# Design review: a minibinder for a Parabacteroides RelE/ParE toxin

The target is a type II toxin-antitoxin system RelE/ParE family toxin from Parabacteroides.

Target sequence: MVNARAIIWDEEVLQELEEIADFYDERNGNTRYSSYLLNKFRETIKQAVSFPLSGKATEYPHLRYLIAVPEYSLFYHYSDELITILVLWDNRRNQERLAYTLRNQDPQYLNEPTVPYEKQTSSTNVKD

Starting binder sequence: IRELERQGRFIERKLGIVSMMIALTAANLSGASAKQLKELQKKFAEYQVEYDKVMAELEKARAQ

Folding the sequences together gives this model.
Amino acid sequence: MVNARAIIWDEEVLQELEEIADFYDERNGNTRYSSYLLNKFRETIKQAVSFPLSGKATEYPHLRYLIAVPEYSLFYHYSDELITILVLWDNRRNQERLAYTLRNQDPQYLNEPTVPYEKQTSSTNVKD
Amino acid sequence: IRELERQGRFIERKLGIVSMMIALTAANLSGASAKQLKELQKKFAEYQVEYDKVMAELEKARAQ
């Protein structure tokens, strides 16, 4: 099956991409790094579409992620018909609540945690 | 002028991002995604209008 799944974008993804690009363009005074990042995001999205199971599994069914660059991970949901691009997560900035945030970033695409997740203290509380 | 140049770069970036999303969506299109493709195309057109306005104001400011 070469290209069976359509792409659906979570409504926040455009704004997230814009914010990421604006941050680096403002900081650097040029677009070189943001252009590099957008190319990496494009390639990562293509991988998720072509090989949905190549992403790393999460606690939630059909929710996986790919590391686009060390700083950002692409989270997506897959079905037989769709790849839904959910969020671009900054691996550096919000680490104190990373696991909790991942479960709650797009609750409409996730089952509620019905098992006491108890993801251990390492995932819900950052000890710097 | 510097603020207008900054605004133009931000809108140009937004045009590039939406263009990428349009290309990916169109290459992986189905009935489920066709509505969103039209929404992205509309957003591209909206950003283009904003860009043209900023560039016109920038030209006016540079003429002063």

All structures and binding outcomes here are computational predictions, not measurements.

## Trial 1: Lys14→Arg

After Lys14→Arg, the binder is predicted to gain affinity over the starting design. Lys14, on the binder's first helix, rests against target Glu18. Arginine keeps that contact and adds a salt bridge to target Asp22, probably because its longer, broader side chain can span both acids. This variant becomes the incumbent.

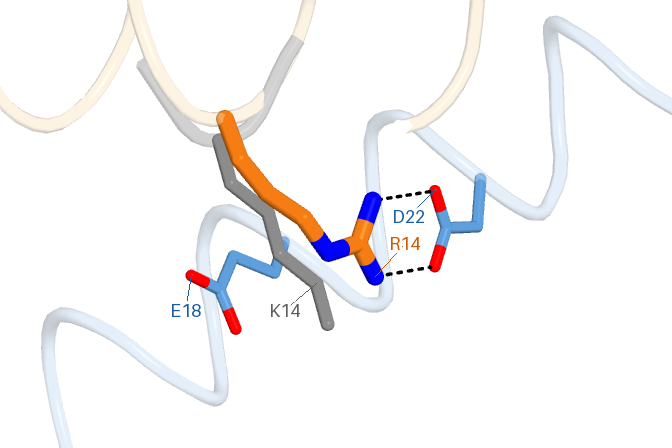
Lys14→Arg beside target Glu18 and Asp22, with the old side chain gray, the new one orange and target residues blue. Each close-up shows one of several predicted models, with close polar atoms joined by dashes; only those that persist from model to model count as bonds in the text.

## Trial 2: Leu24→Tyr

Leu24→Tyr makes the binder a worse predicted partner for the target. Leu24, on the first helix, nestles among target Trp9, Arg42, Ile45 and Lys46. Tyrosine trades Arg42 for target Ile7, while binder Asn28 loses its backbone hydrogen bond to Ile7. A long, rigid ring may fit this largely nonpolar site less comfortably than branched leucine, which stays.

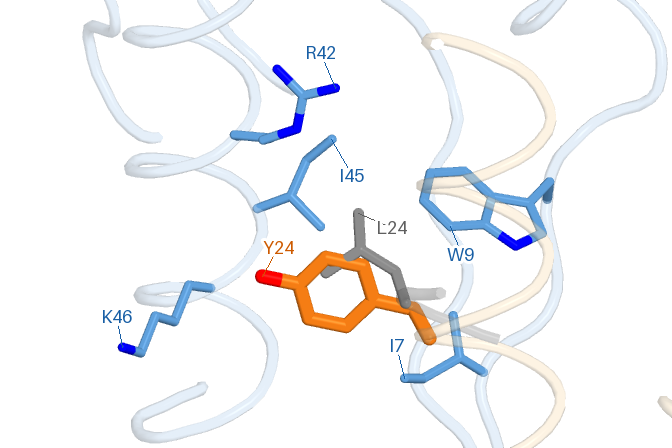
Leu24→Tyr among target Ile7, Trp9, Arg42, Ile45 and Lys46.

## Trial 3: Ala32→Glu

Variant Ala32→Glu, modelled against the target, shows essentially no change in affinity. Ala32, on the binder's second helix, only grazes target Ile8 and Leu82, whereas glutamate settles against Ile8. Binder Asn28 shifts from target Ala6 and Ile7 to Ala4 and Arg5. Its backbone bond to Ile7 disappears at no net cost, so that bond looks replaceable. The incumbent stands.

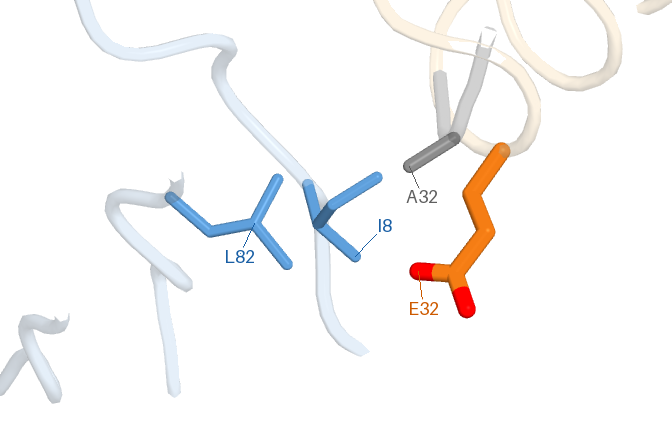
Ala32→Glu beside target Ile8 and Leu82.

## Trial 4: Lys43→Gln

The mutation here is Lys43→Gln, and predicted binding holds. Lys43, on the binder's second helix, lies against target Leu14, which the shorter glutamine hardly reaches. The contact seems to contribute little, perhaps because binder Met21 also covers that leucine. The incumbent keeps lysine.

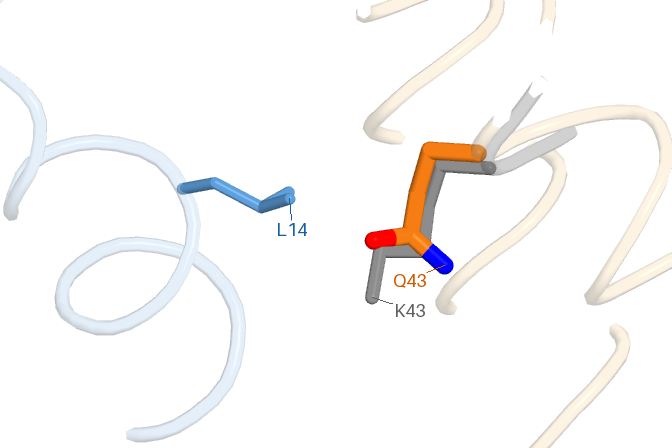
Lys43→Gln next to target Leu14.

## Trial 5: Leu24→His

With Leu24→His, the binder is expected to rank below the incumbent. Histidine retains leucine's target neighbours Trp9, Arg42, Ile45 and Lys46, adds Ile7 and hydrogen-bonds to the Arg42 backbone. Binder Asn28 again loses its backbone bond to target Ile7. Partly burying a polar ring may cost more than the new bond repays, and taken with tyrosine, the result suggests a preference for an aliphatic side chain. Leucine stays.

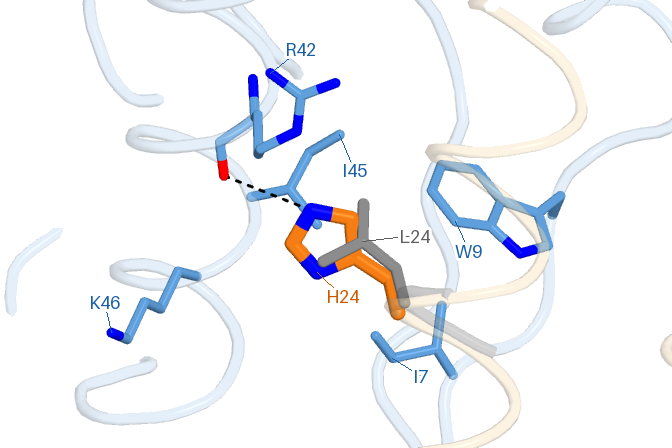
Leu24→His among target Ile7, Trp9, Arg42, Ile45 and Lys46.

## Trial 6: Ile11→Phe and Ser30→Asn

After Ile11→Phe and Ser30→Asn, the binder shows a computed gain in affinity over the incumbent. Position 11, on the first helix, has no lasting target contact with either side chain. In the binder's loop, Ser30 only brushes target Ala6, while asparagine rests on it and hydrogen-bonds to the backbone of target Glu81. Binder Ser33 also meets target Ile8. The amide's longer reach is a plausible explanation, but neither mutation is tested alone. Both enter the incumbent.

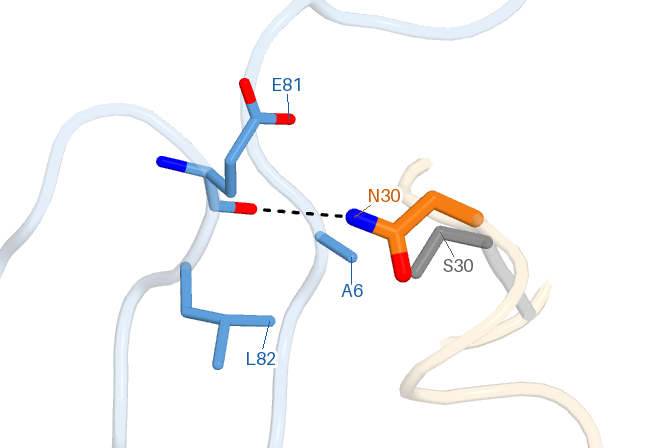
Ser30→Asn near target Ala6, Glu81 and Leu82.

## Trial 7: Leu29→Met

Leu29→Met makes no appreciable difference to predicted binding. Both side chains at this loop position merely skim target Ala6. Binder Asn28 loses contact with Ala6 and binder Ser33 with target Ile8, which suggests that those contacts are minor. The mutation is not kept.

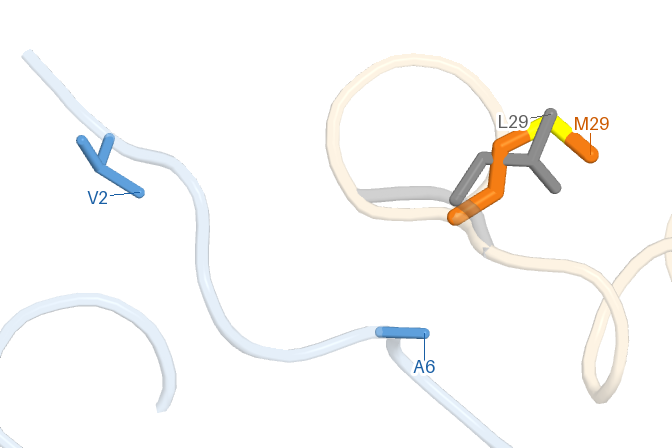
Leu29→Met near target Val2 and Ala6.

## Trial 8: Asn28→Leu and Leu29→Trp

The variant with Asn28→Leu and Leu29→Trp shows a large loss in modelled affinity. In the binder's loop, Asn28 hydrogen-bonds to target Asn3, lies along Ala6 and Ile7, and pairs with the Ile7 backbone. Leucine makes neither bond and touches target Ile7 and Val49. Trp29 gives up leucine's faint contact with target Ala6 and finds no steady partner, while binder Asn30 loses its bond to target Glu81. The pair may disturb the loop's polar attachment, though their effects cannot be separated. Both are dropped.

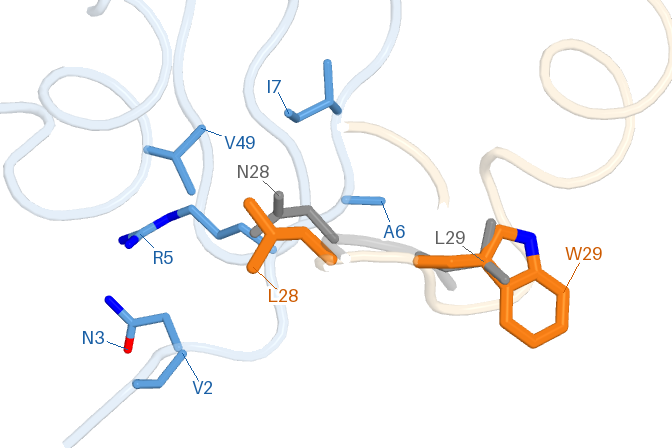
Asn28→Leu and Leu29→Trp with target Val2, Asn3, Arg5, Ala6, Ile7 and Val49.

## Trial 9: Ala27→Thr and Asn28→Glu

With Ala27→Thr and Asn28→Glu, the binder is predicted to rank alongside the incumbent. At the end of the first helix, threonine loses alanine's light touch on target Asn3. Glu28 gives up asparagine's hydrogen bonds and lies along target Ala4, Arg5 and Ala6, while binder Asn30 lets go of target Ala6 and Glu81. The loop apparently has more than one workable arrangement, at least with a polar residue at 28. The incumbent is unchanged.

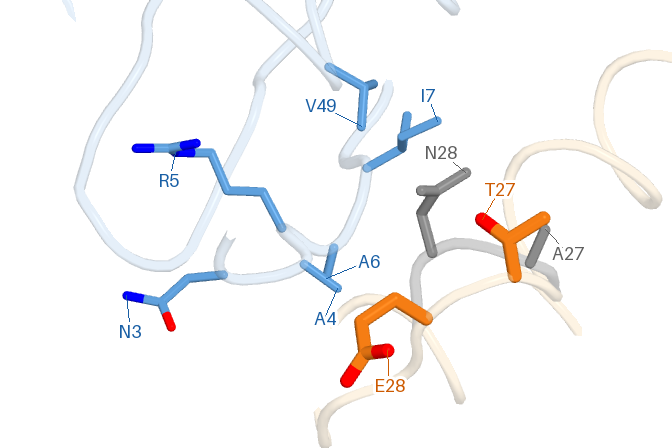
Ala27→Thr and Asn28→Glu with target Asn3 through Ile7 and Val49.

## Trial 10: Phe10→His and Leu29→Arg

This trial combines Phe10→His with Leu29→Arg, and computed binding stays level. The incumbent's Phe10, on the first helix, only grazes target Asp22, and histidine makes no lasting contact. Binder Arg29 is as marginal to target Ala6 as leucine is. Such slight involvement probably explains why both positions accept different chemistry. Neither mutation is carried forward.

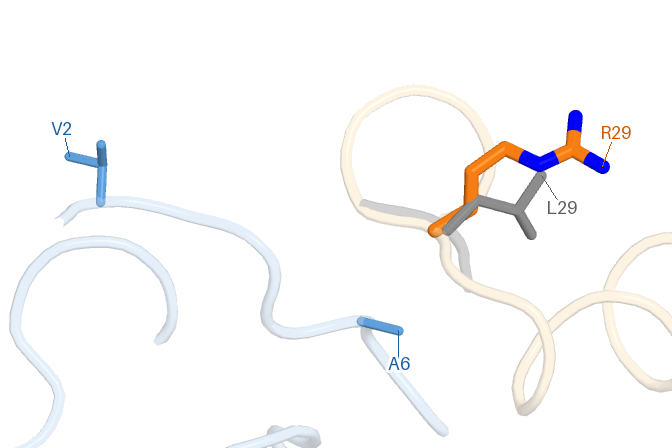
Leu29→Arg near target Val2 and Ala6.

## Trial 11: Thr25→Leu

After Thr25→Leu, the binder is expected to lose affinity relative to the incumbent. Thr25, late in the first helix, hydrogen-bonds to target Trp9. Leucine, lacking a hydroxyl, simply leans on the tryptophan, which bonds to the backbone of binder Met21 instead. Binder Asn30 also loses its bond to target Glu81. A small polar partner appears to suit this spot better than added hydrophobic bulk, and threonine stays.

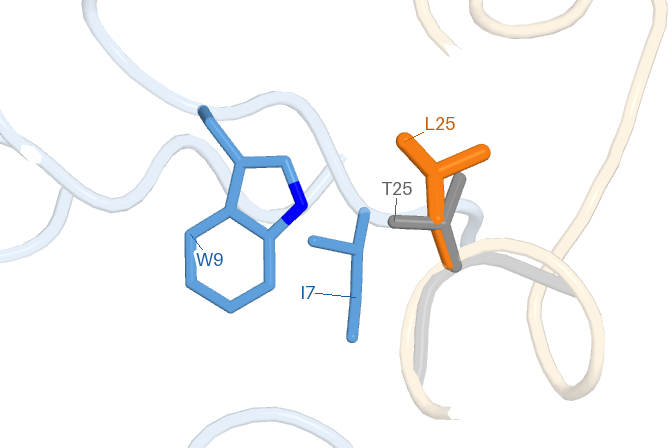
Thr25→Leu beside target Ile7 and Trp9.

## Trial 12: Asn28→Tyr and Tyr47→Lys

Asn28→Tyr and Tyr47→Lys together make predicted binding far worse. In the incumbent, Asn28 bonds to target Asn3 and Ile7, and Tyr47 on the second helix hydrogen-bonds to target Glu18. The variant cannot be placed reliably on the target, so its contacts are unknown. Disturbing two separate polar attachments may be too much, but neither mutation can be blamed alone. The incumbent stands.

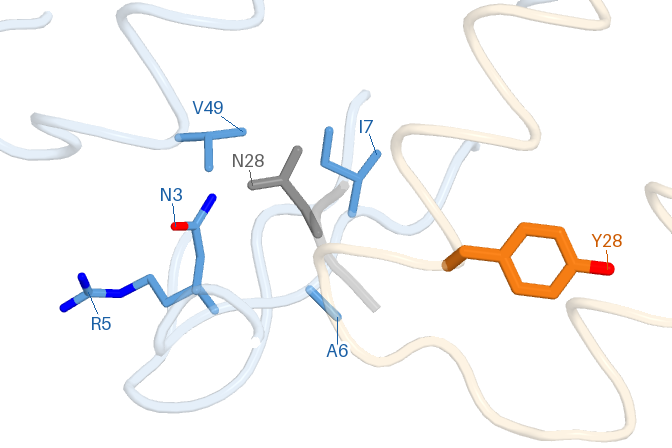
Asn28→Tyr, laid onto the incumbent's pose, with target Asn3, Arg5, Ala6, Ile7 and Val49.

## Trial 13: Arg13→Tyr and Met21→Tyr

The variant with Arg13→Tyr and Met21→Tyr shows a steep fall in computed affinity. On the incumbent's first helix, Arg13 touches target Ala21, forms a salt bridge with Asp25 and hydrogen-bonds to Ser34. Binder Met21 lies against target Trp9 and Leu14. No trustworthy complex emerges for the variant, so crowding by rigid rings in place of flexible chains is only a conjecture. Neither mutation is kept.

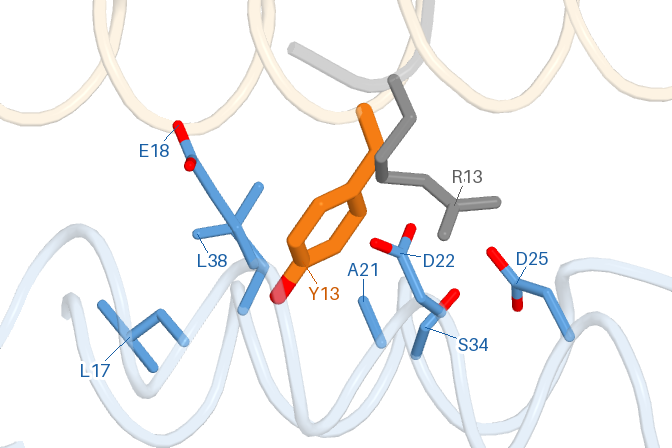
Arg13→Tyr with target residues including Ala21, Asp25 and Ser34.

## Trial 14: Ile17→Trp

For Ile17→Trp, predicted binding worsens sharply. Ile17, midway along the binder's first helix, fits against target Leu17, Glu18 and Leu38. Tryptophan keeps both leucines, leaves Glu18 and reaches target Ala21, Leu37 and Phe41. Meanwhile binder Val18 loses target Leu14, and binder Asn28 loses target Ala6 and the backbone bond to Ile7. The large ring may wedge between the target's helices and unseat the binder elsewhere. Isoleucine stays.

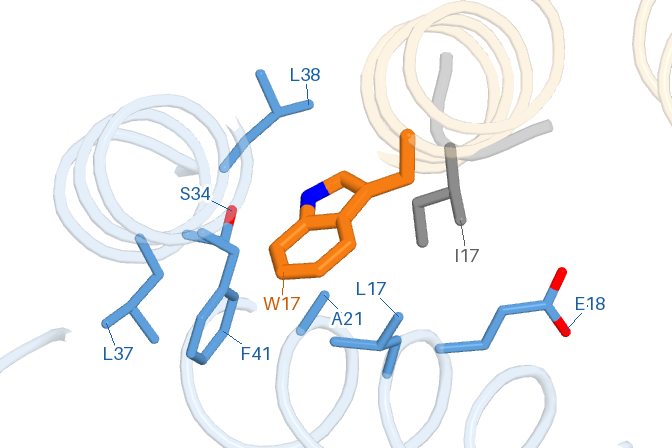
Ile17→Trp among target Leu17, Glu18, Ala21, Ser34, Leu37, Leu38 and Phe41.

## Trial 15: Arg14→Lys and Met20→Phe

With Arg14→Lys and Met20→Phe, the binder ranks below the incumbent in predicted affinity. Lys14 forms a salt bridge with target Glu18 but gives up arginine's bridge to Asp22. Further along the first helix, Met20 rests on target Arg42. Phenylalanine adds target Leu17, Leu38 and Phe41, while binder Ile17 loses Leu38. Trial 1 suggests that the return to lysine contributes to the loss, leaving phenylalanine's own effect uncertain. Both mutations are set aside.

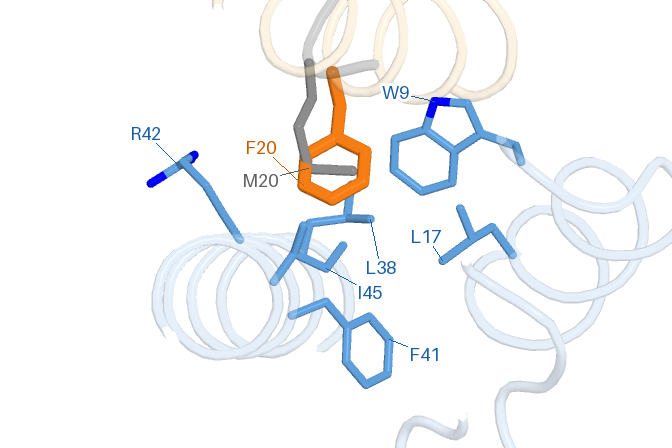
Met20→Phe among target Trp9, Leu17, Leu38, Phe41, Arg42 and Ile45.

## Trial 16: Phe10→Trp and Ile17→Ser

After Phe10→Trp and Ile17→Ser, the binder shows a large predicted loss in affinity. Trp10, like phenylalanine, scarcely reaches target Asp22. Ser17 makes only glancing contact with target Leu14, Leu17, Glu18 and Leu38, where isoleucine sits firmly against the last three. Leaving this hydrophobic patch underfilled is the likelier cause, although the paired mutations leave that unproven. The incumbent remains.

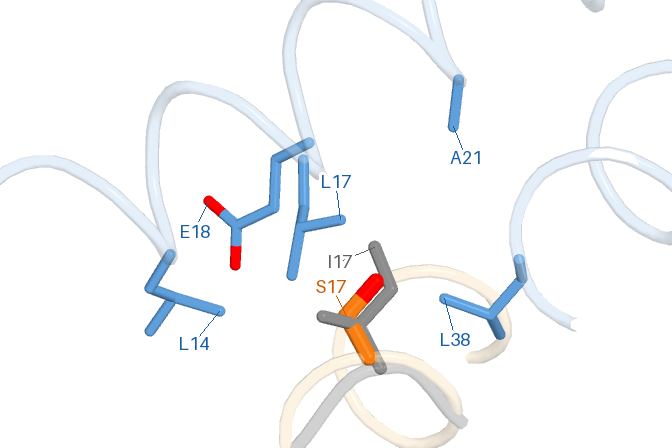
Ile17→Ser among target Leu14, Leu17, Glu18, Ala21 and Leu38.

## Trial 17: Arg13→Ser and Ala32→Glu

Arg13→Ser and Ala32→Glu make the binder a better predicted partner for the target. Ser13 gives up arginine's contact with target Ala21, replaces the Asp25 salt bridge with a hydrogen bond and still bonds to Ser34. Binder Arg9 now lies against the target loop at Gly29, Asn30 and Thr31, and binder Glu32 firms up alanine's faint contact with target Ile8. Binder Val18 and Leu24 lose target Leu14 and Arg42 respectively, and binder Asn28 loses its backbone bond to target Ile7.

Ala32→Glu alone is neutral on an earlier incumbent, which points to the serine or to the combination. A shorter residue at 13 may let the helix approach the target loop. Both mutations are kept.

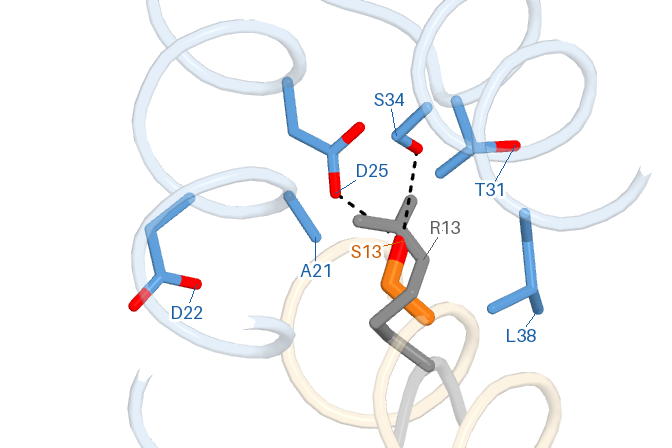
Arg13→Ser with target Ala21, Asp22, Asp25, Thr31, Ser34 and Leu38.

## The best design

The trial 17 variant ranks highest, with a confidently modelled interface and far better predicted binding than the start. It carries Ile11→Phe, Arg13→Ser, Lys14→Arg, Ser30→Asn and Ala32→Glu.

Final binder sequence: IRELERQGRFFESRLGIVSMMIALTAANLNGESAKQLKELQKKFAEYQVEYDKVMAELEKARAQ

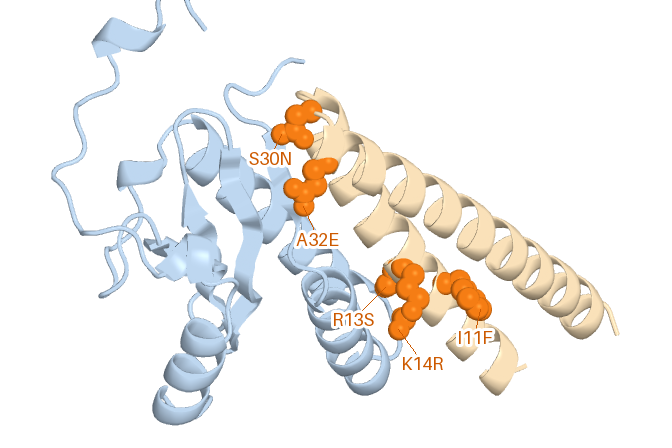
The final complex, with the target pale blue, the binder pale orange and side chains that differ from the start as orange spheres.

## What this target wants from a binder

The predictions favor a first helix with medium-sized hydrophobic side chains at its centre: Ile17 against target Leu17 and Leu38, Met21 against target Trp9 and Leu14, and Leu24 against target Trp9, Ile45 and Lys46. Rings at binder positions 17 and 24 fare worse despite touching more of the target, and serine at 17 probably leaves too much space.

Around this core, they favor polar side chains of suitable reach. Binder Arg14 spans target Glu18 and Asp22, and binder Thr25 bonds to target Trp9. Binder Ser13, facing target Asp25 and Ser34, and binder Asn30 in the loop each have support only from paired mutations, as does keeping binder Tyr47 opposite target Glu18.

Binder positions 10, 29, 32 and 43 tolerate some variation. Position 28 looks safest as asparagine or glutamate, since both double mutants with leucine or tyrosine there fall far behind. Above all, the predictions favor keeping the fitted core and its polar partners over adding bulk to gain contacts.